Client: The target is the CpcS/CpeS chromophore lyase from an unclassified Leptolyngbya.

Target sequence: MKQISGKRAKTDADYQEMARIEWYASLYLDKSRVCVPSLVLESALVAGARKLKLGQQTQAGMFVPSNMLLEFDGSDLTPDQLWERDQNRLTVAVRIQRNRVMRTRFTCEEWAGNFEVEYDDSTINRQQIIDLVDSSGAVVGLCDWRPRFGRFQAEAIA

Starting minibinder: MERIEFRLRSKGYFDPIAALLAAVAAIDDGNFPELFEEVAEMLLTNPIFEQVLELYEEDSSTSKIAVKLLERFLKRRKEERKQ

The predicted pose of the binder on its target:
């Protein structure tokens, strides 16, 4: 499929502006903080639950009501300030058809966050929720498409 | 309704494309049609949607998921334009 493209010669400034726009678009923000959307968390939990044969019970009896605010070095900075930091930009070259295209998105390392799960204990119980969250962290991962790099540890705290 | 609060920790990277990829992996199963519709709307309103498709081109099994999502999106937009 052929997209409308800028066929004029692009300057370095044009490429930087395109990267900046794409980087901003990669952020999910909640109250001006980078977050993991609740739907993404819920999807990872359902995937972890499937490995324990709890997929339908989880979908029927569990949900994630709120986004998880992301904690990382710089999490209190504004998006403009984060854009200026090399450690928060990931630029990769990808091949689309016969062209190389530079793609830029947000990244950070060593992250943490808190989130809540609400559930109907007549459908799925507390220990099953704890087990499926652990499964999601150990064998599914979150926030990295390469599962061994997206692994996380989870602790029930309330 | 009952509640549990969890704290997550990772020494790995956060990557918003990977977050969407995890969501897509969960919805490729025909057992999650409602979740698929929610993720599809989130993906298709997000300007980084093309980067999700590029990751799927790098992984052939993931490419099938991306094609399914695109087909469902185009069909839904076509039906919405008739209303």
């Amino acid at each position: 499929m052929k997209q409308i493209s800028g066929k004029r010669a692009k300057t370095d400034a044009d490429y930087q502006e395109m990267a900046r726009i794409e980087w901003y678009a990669s952020l999910y923000l909640d109250k001006s903080r980078v977050c993991v959307p609740s739907l993404v968390l819920e999807s990872a939990l359902v995937a972890g639950a499937r490995k324990l044969k709890l997929g339908q019970q989880t979908q029927a009896g569990m949900f994630v009501p709120s986004n998880m605010l992301l904690e990382f070095d710089g999490s209190d900075l504004t998006p403009d300030q984060l854009w200026e930091r090399d450690q928060n930009r990931l630029t990769v070259a990808v091949r689309i058809q016969r062209n190389r295209v530079m793609r830029t998105r947000f990244t950070c390392e060593e992250w943490a966050g808190n989130f809540e799960v609400e559930y109907d204990d007549s459908t799925i119980n507390r220990q099953q929720i704890i087990d499926l969250v652990d499964s999601s962290g150990a064998v599914v991962g979150l926030c990295d498409w390469r599962p061994r790099f997206g692994r996380f540890q989870a602790e029930a705290i309330a | 309704m009952e509640r549990i609060e969890f704290r997550l920790r990772s020494k790995g990277y956060f990557d918003p494309i990977a977050a969407l990829l995890a969501a897509v992996a969960a919805i490729d199963d025909g057992n999650f049609p409602e979740l698929f519709e929610e993720v599809a709307e989130m993906l298709l309103t997000n300007p980084i949607f093309e980067q999700v498709l590029e990751l799927y081109e790098e992984d052939s099994s993931t490419s099938k998921i991306a094609v399914k999502l695109l087909e469902r999106f185009l069909k839904r937009r076509k039906e919405e334009r008739k209303q």

Consultant: All structures here are modelled, so every effect on binding is a prediction rather than a measurement.

Client: What does the first trial, I4M+E5D+F32G, do?

Consultant: On the binder's strand, Ile4 touches target Tyr119, Arg126 and Ile129, and Glu5 touches target Glu116 and Ile157. Loop residue Phe32 meets target Val46, Arg50 and Gln59. Predicted binding is essentially unchanged, so the start remains the template. Met4 adds target Ile130 while Gly32 sheds most contacts, so the effects may cancel.

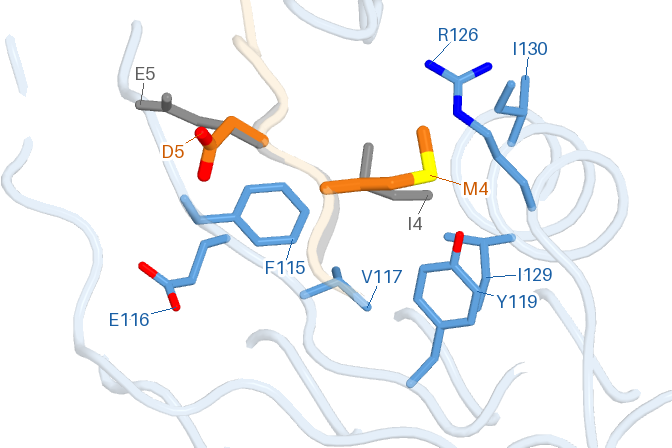
I4M and E5D near target Glu116, Tyr119 and Ile130, with old side chains gray, new ones orange and target residues blue. Dashes in these pictures mark polar contacts in a single prediction; the text goes by what most predictions agree on, which may be fewer bonds.

Client: And R3P+F6S+N46Y?

Consultant: Binder Arg3 forms a salt bridge with target Glu116, Phe6 nestles among target Phe115, Val117, Ile129, Ile130 and Val133, and Asn46 hydrogen-bonds to target Tyr28. The modelled interaction gets far weaker, with no reliable placement. Proline may distort the strand, and serine cannot fill that hydrophobic site.

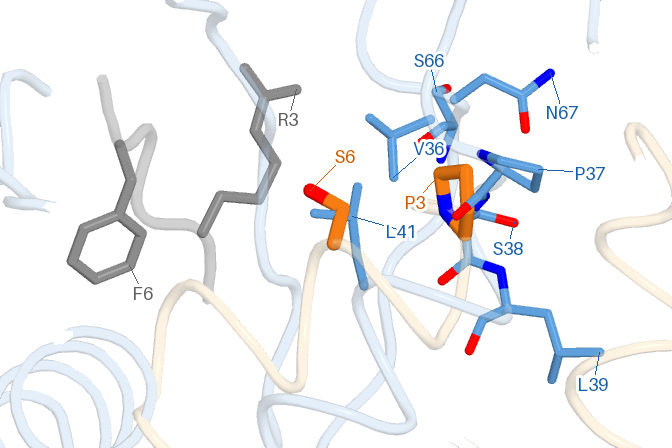
F6S and R3P, overlaid on the earlier pose, with target Val36, Leu39 and Leu41.

Client: What about F14W+S61R?

Consultant: Binder loop residue Phe14 sits among target Val36, Leu70, Phe106, Cys108 and Trp111; helical Ser61 has no lasting contact. The variant is predicted to bind more tightly and becomes the template. Trp14 also reaches target Leu142, plausibly filling the pocket better, while Arg61 only grazes target Asp144. Neither mutation is tested alone.

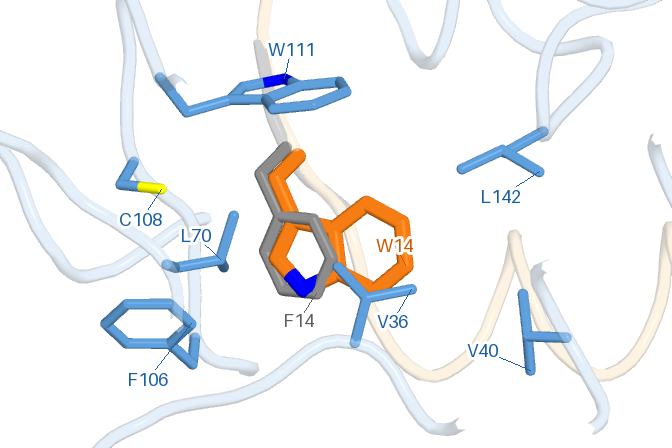
F14W among target Val36, Leu70, Trp111 and Leu142.

Client: How does Y13G+E54D fare?

Consultant: Binder loop residue Tyr13 lies against target Glu109 and Phe149; helical Glu54 has no consistent partner here. The score hardly moves, and the template stands. Gly13 makes backbone hydrogen bonds to target Glu109, Trp111 and Gly150, perhaps compensating for the ring, and Asp54 touches target Ile96.

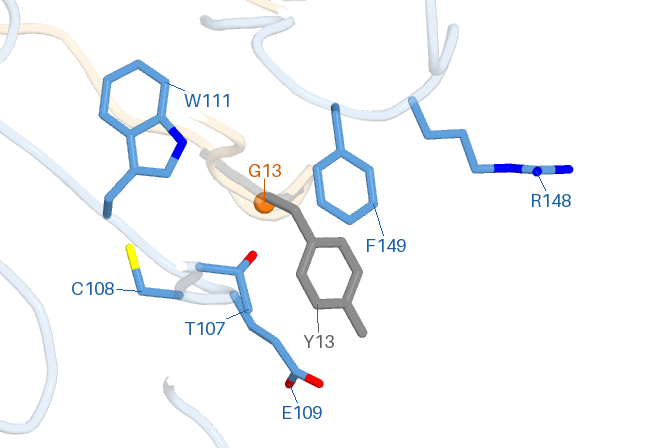
Y13G near target Glu109, Trp111 and Phe149.

Client: Next, F6I+S10I+I27F?

Consultant: Binder Phe6 fills its hydrophobic site, Ser10 ends the strand against target Trp111 and Phe152, and helical Ile27 touches target Ser43. Predicted binding stays about level, so nothing carries forward. Ile6 retains target Phe115, Val117 and Val133, Ile10 keeps both aromatic neighbors, and Phe27 adds target Val46 and Ala47. A smaller hydrophobic residue seems tolerable at 6, in this combination.

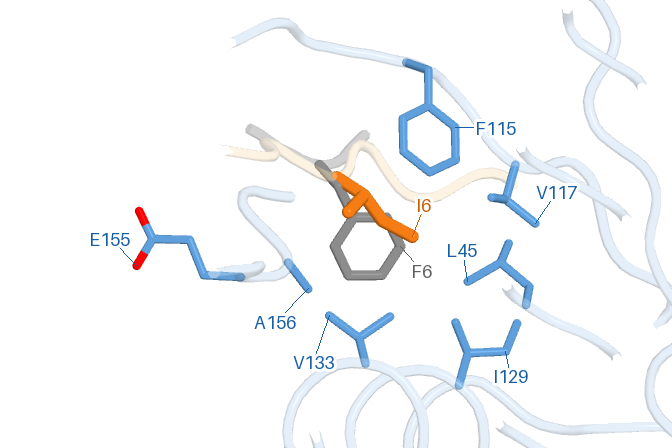
F6I beside target Phe115, Val117 and Val133.

Client: And F6D+K11M?

Consultant: Binder Phe6 has nonpolar surroundings, while loop residue Lys11 just brushes target Glu109, Glu110 and Arg148. The pair is computed to be highly unfavorable, leaving the pose uncertain. The cost of burying aspartate's charge is the likeliest cause.

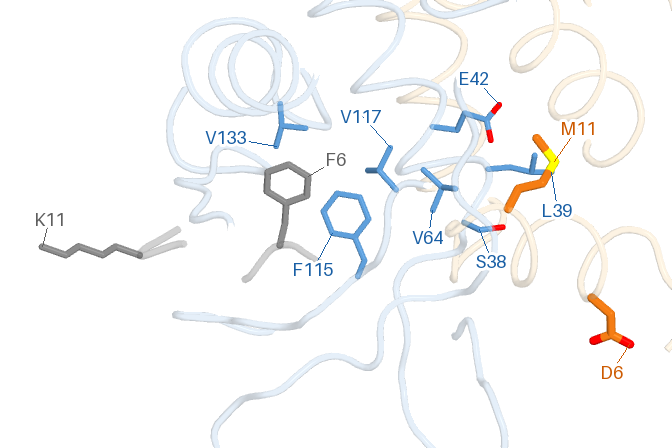
F6D and K11M, overlaid on the earlier pose, with target Phe115, Val117 and Val133.

Client: What happens with D15S+A26I+F32M?

Consultant: Binder loop residue Asp15 pairs with target Arg105, helical Ala26 hydrogen-bonds through its backbone to target Arg50, and Phe32 touches target Val46 and Gln59. Predicted binding is weaker. The pose shifts, Ser15 turns to target Ser26, and Ile26 and Met32 contribute little contact. The lost salt bridge may be partly responsible.

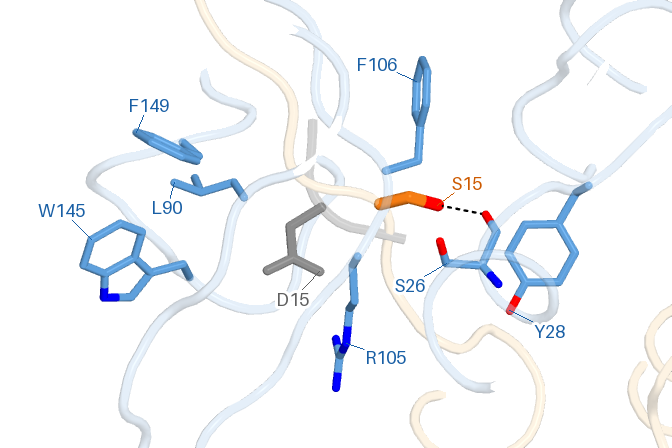
D15S near target Ser26, Arg105 and Phe106.

Client: And D15E+F32H+L35Y?

Consultant: Binder Asp15 and Phe32 sit as before, and helical Leu35 touches target Glu42 and Val46. This variant is inferior by the score. Glu15 preserves the salt bridge, but His32 and Tyr35 both leave target Val46, so lost hydrophobic contact could explain it.

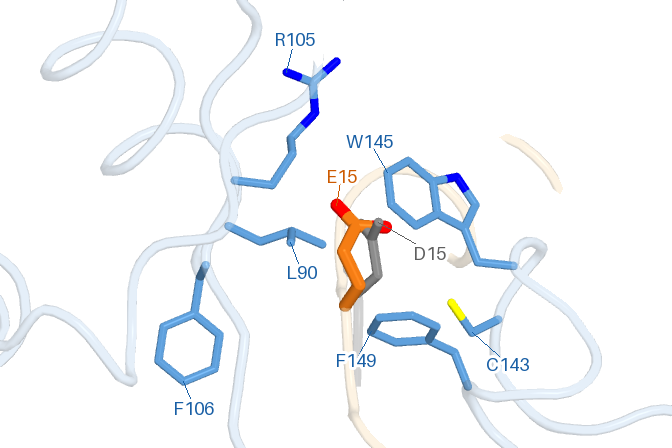
D15E beside target Arg105 and Phe149.

Client: What does R9L+V52N do?

Consultant: Binder Arg9 makes only a backbone hydrogen bond to target Gln153, and helical Val52 has no regular contact. The modelled interaction gets stronger, and both mutations join the template. Leu9 keeps that bond and Asn52 finds no steady partner, so their contacts don't explain the gain. It may be indirect: nearby, binder Ile48, Leu55 and Tyr56 newly meet target Ile21, Ile96 and Glu22, respectively.

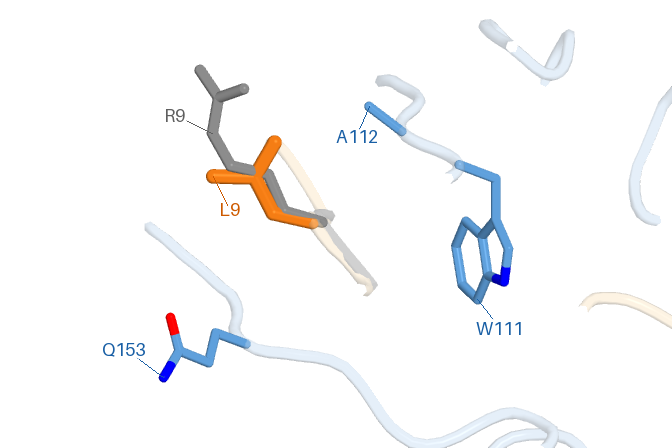
R9L near target Ala112 and Gln153.

Client: How about R7T+P16I?

Consultant: Binder strand residue Arg7 forms a salt bridge with target Glu71 and a hydrogen bond with Asn114. Helical Pro16 touches target Ser26, Tyr28 and Phe106. The variant is predicted to bind much more weakly, without a dependable pose. Threonine is short and uncharged, so losing the bridge is a plausible cause.

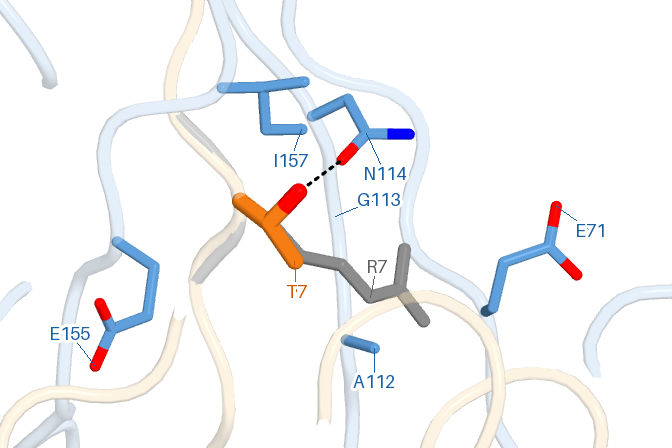
R7T near target Glu71 and Asn114.

Client: And E2K+L8F+P16I?

Consultant: On the binder's strand, Glu2 lies against target Tyr119, and Leu8 sits among target Met68, Trp111, Phe115 and Phe152. Pro16 is as before. Predicted binding is stronger, making this the template. Lys2 gains a salt bridge to target Asp121, Phe8 also reaches target Leu41 and Leu142, and Ile16 trades target Phe106 for Pro37. Charge matching and fuller packing probably help. Since P16I is tolerated here, R7T looks responsible for the previous loss.

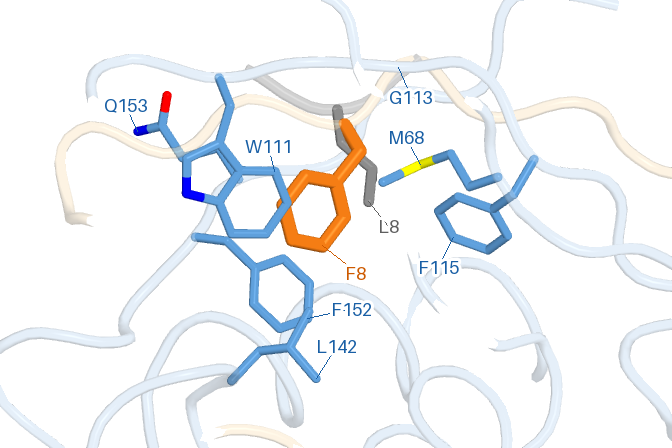
L8F among target Met68, Trp111, Phe115 and Leu142.

Client: What about K2R+E5K+A23L?

Consultant: Binder Lys2 pairs with target Asp121, Glu5 bonds to target Asn114 and the backbone of Ile157 and Ala158, and helical Ala23 touches target Val40. The combination is computed to be unfavorable. Arg2 keeps the bridge and Leu23 adds target Ser43 and Ala44, but Lys5 loses those hydrogen bonds, possibly loosening the strand.

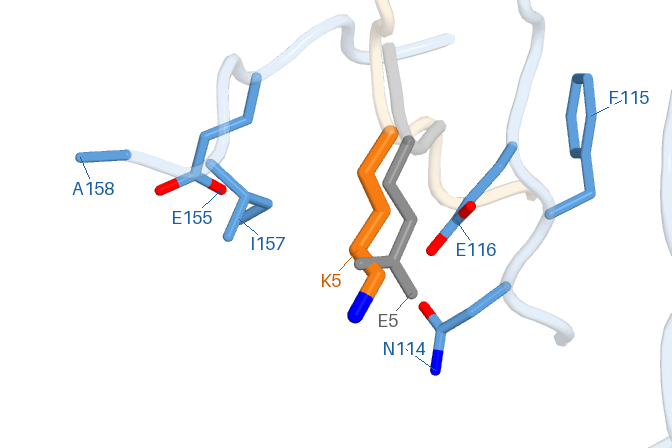
E5K near target Asn114, Glu116 and Ile157.

Client: Next, M1Q+A18K?

Consultant: The binder's terminal Met1 rests on target Phe63 and residues 118 to 120; helical Ala18 meets target Cys143 and Trp145. The modelled interaction gets weaker. Lys18 gains a salt bridge to target Asp144 but leaves Cys143, and Gln1 loses target Phe63. The bridge apparently cannot repay the lost packing.

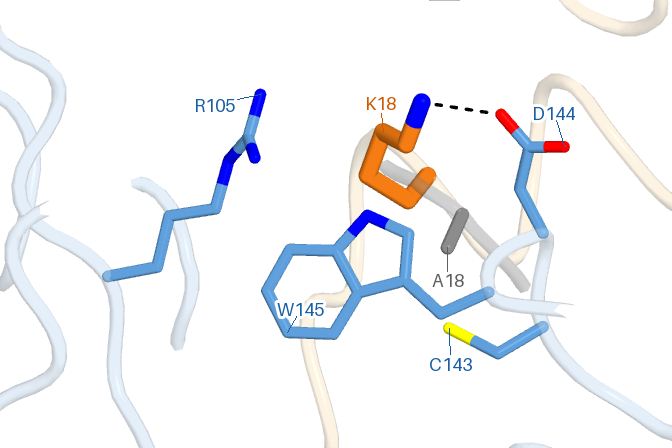
A18K beside target Cys143, Asp144 and Trp145.

Client: And A18D+I48Y?

Consultant: Binder Ala18 sits as before, and helical Ile48 touches target Glu22, Ala25 and Ser26. Predicted binding is much the same, so the template stays. Asp18 approaches the like-charged target Asp144, while Tyr48 swaps target Ser26 for Ile21, perhaps offsetting any repulsion.

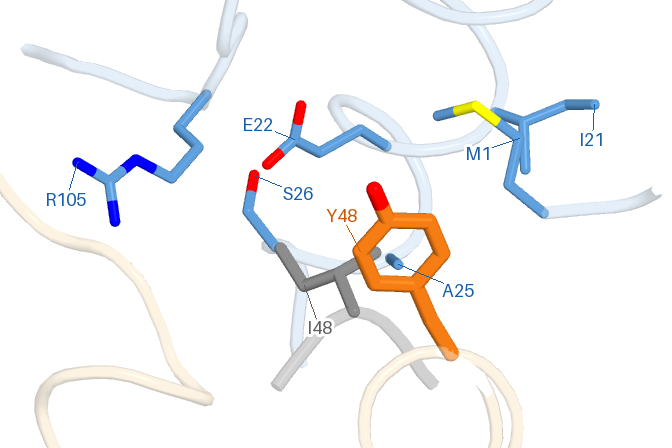
I48Y near target Ile21, Glu22 and Ala25.

Client: How does F6Y+F8L fare?

Consultant: Binder Phe6 and Phe8 occupy neighboring hydrophobic sites around target Phe115. By the score this variant is far inferior, and its placement is uncertain. Earlier templates dock with Leu8, so suspicion falls on burying the hydroxyl of Tyr6.

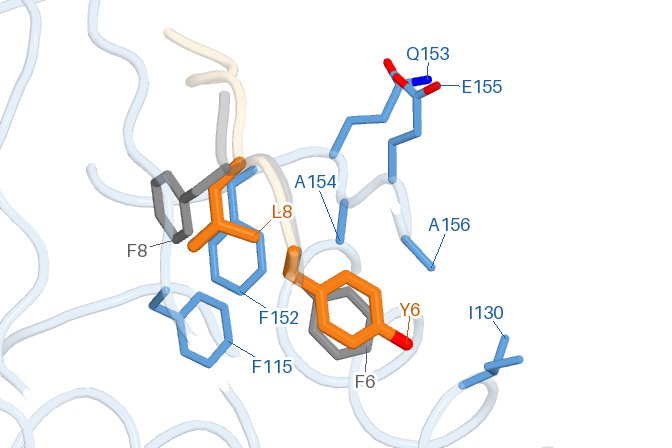
F6Y and F8L near target Phe115, Ile130 and Phe152.

Client: What about S10I+A18D+L20M?

Consultant: Binder Ser10 touches target Trp111, Ala18 touches target Cys143 and Trp145, and helical Leu20 touches target Val40. The design is predicted to bind more weakly. Ile10 adds target Phe152, Asp18 again approaches target Asp144, and Met20 leaves Val40 for target Tyr28. S10I and A18D each appear in neutral trials, which tentatively implicates L20M or the combination.

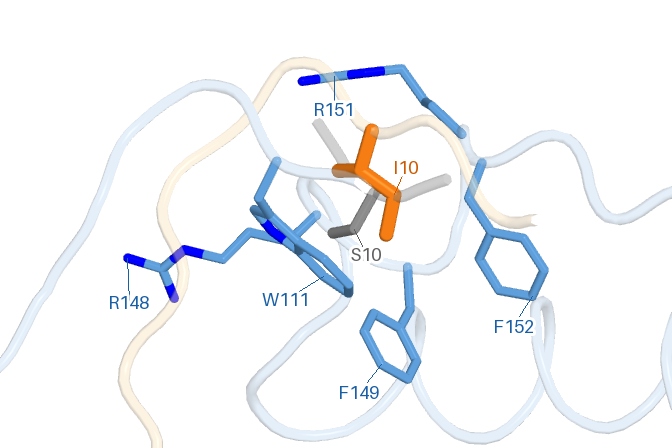
S10I beside target Trp111 and Phe152.

Client: And L20W+L35F?

Consultant: Binder Leu20 meets target Val40, and Leu35 meets target Glu42 and Val46. Predicted binding is far weaker. Both rings gain neighbors, including target Tyr28 and Pro37 for Trp20, and target Leu39 and Gln59 for Phe35. Those contacts don't explain the loss, though crowding might.

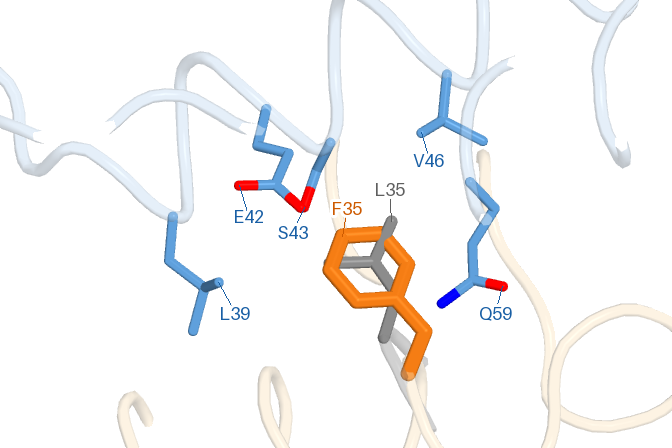
L35F near target Leu39, Glu42 and Val46.

Client: Which design is best overall?

Consultant: The one carrying E2K+L8F+R9L+F14W+P16I+V52N+S61R, whose predicted binding is far stronger than the start's, with a confidently modelled interface.

Final sequence: MKRIEFRFLSKGYWDIIAALLAAVAAIDDGNFPELFEEVAEMLLTNPIFEQNLELYEEDSRTSKIAVKLLERFLKRRKEERKQ

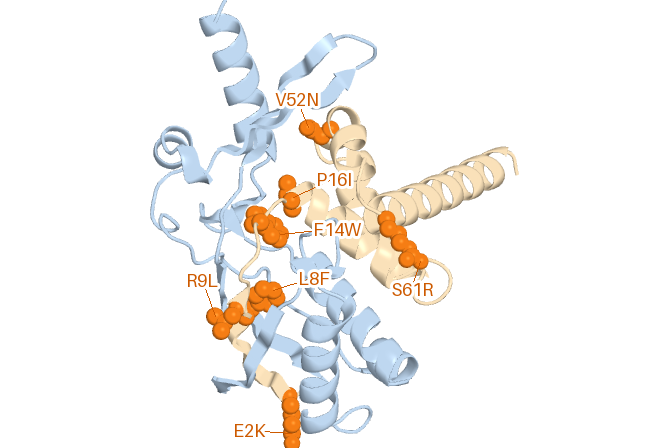
The final complex, with the target pale blue, the binder pale orange and side chains changed from the start as orange spheres.

Client: So what does this target want from a binder?

Consultant: The predictions favor a strand that pairs its backbone with target residues 111 to 119 on one side and 153 to 158 on the other. Hydrophobic anchors carry the interface: phenylalanine at binder positions 6 and 8, and tryptophan at 14. Positive side chains at binder positions 2 and 7 suit target Asp121 and Glu71.

Because mutations come in groups, individual preferences remain inferences. The predictions lean toward keeping binder Met1, Glu5, Asp15 and the leucines at 20 and 35. They disfavor polar or charged groups at 6, proline within the strand, a short neutral residue at 7, and large aromatics at 20 and 35 together, even when those add contacts.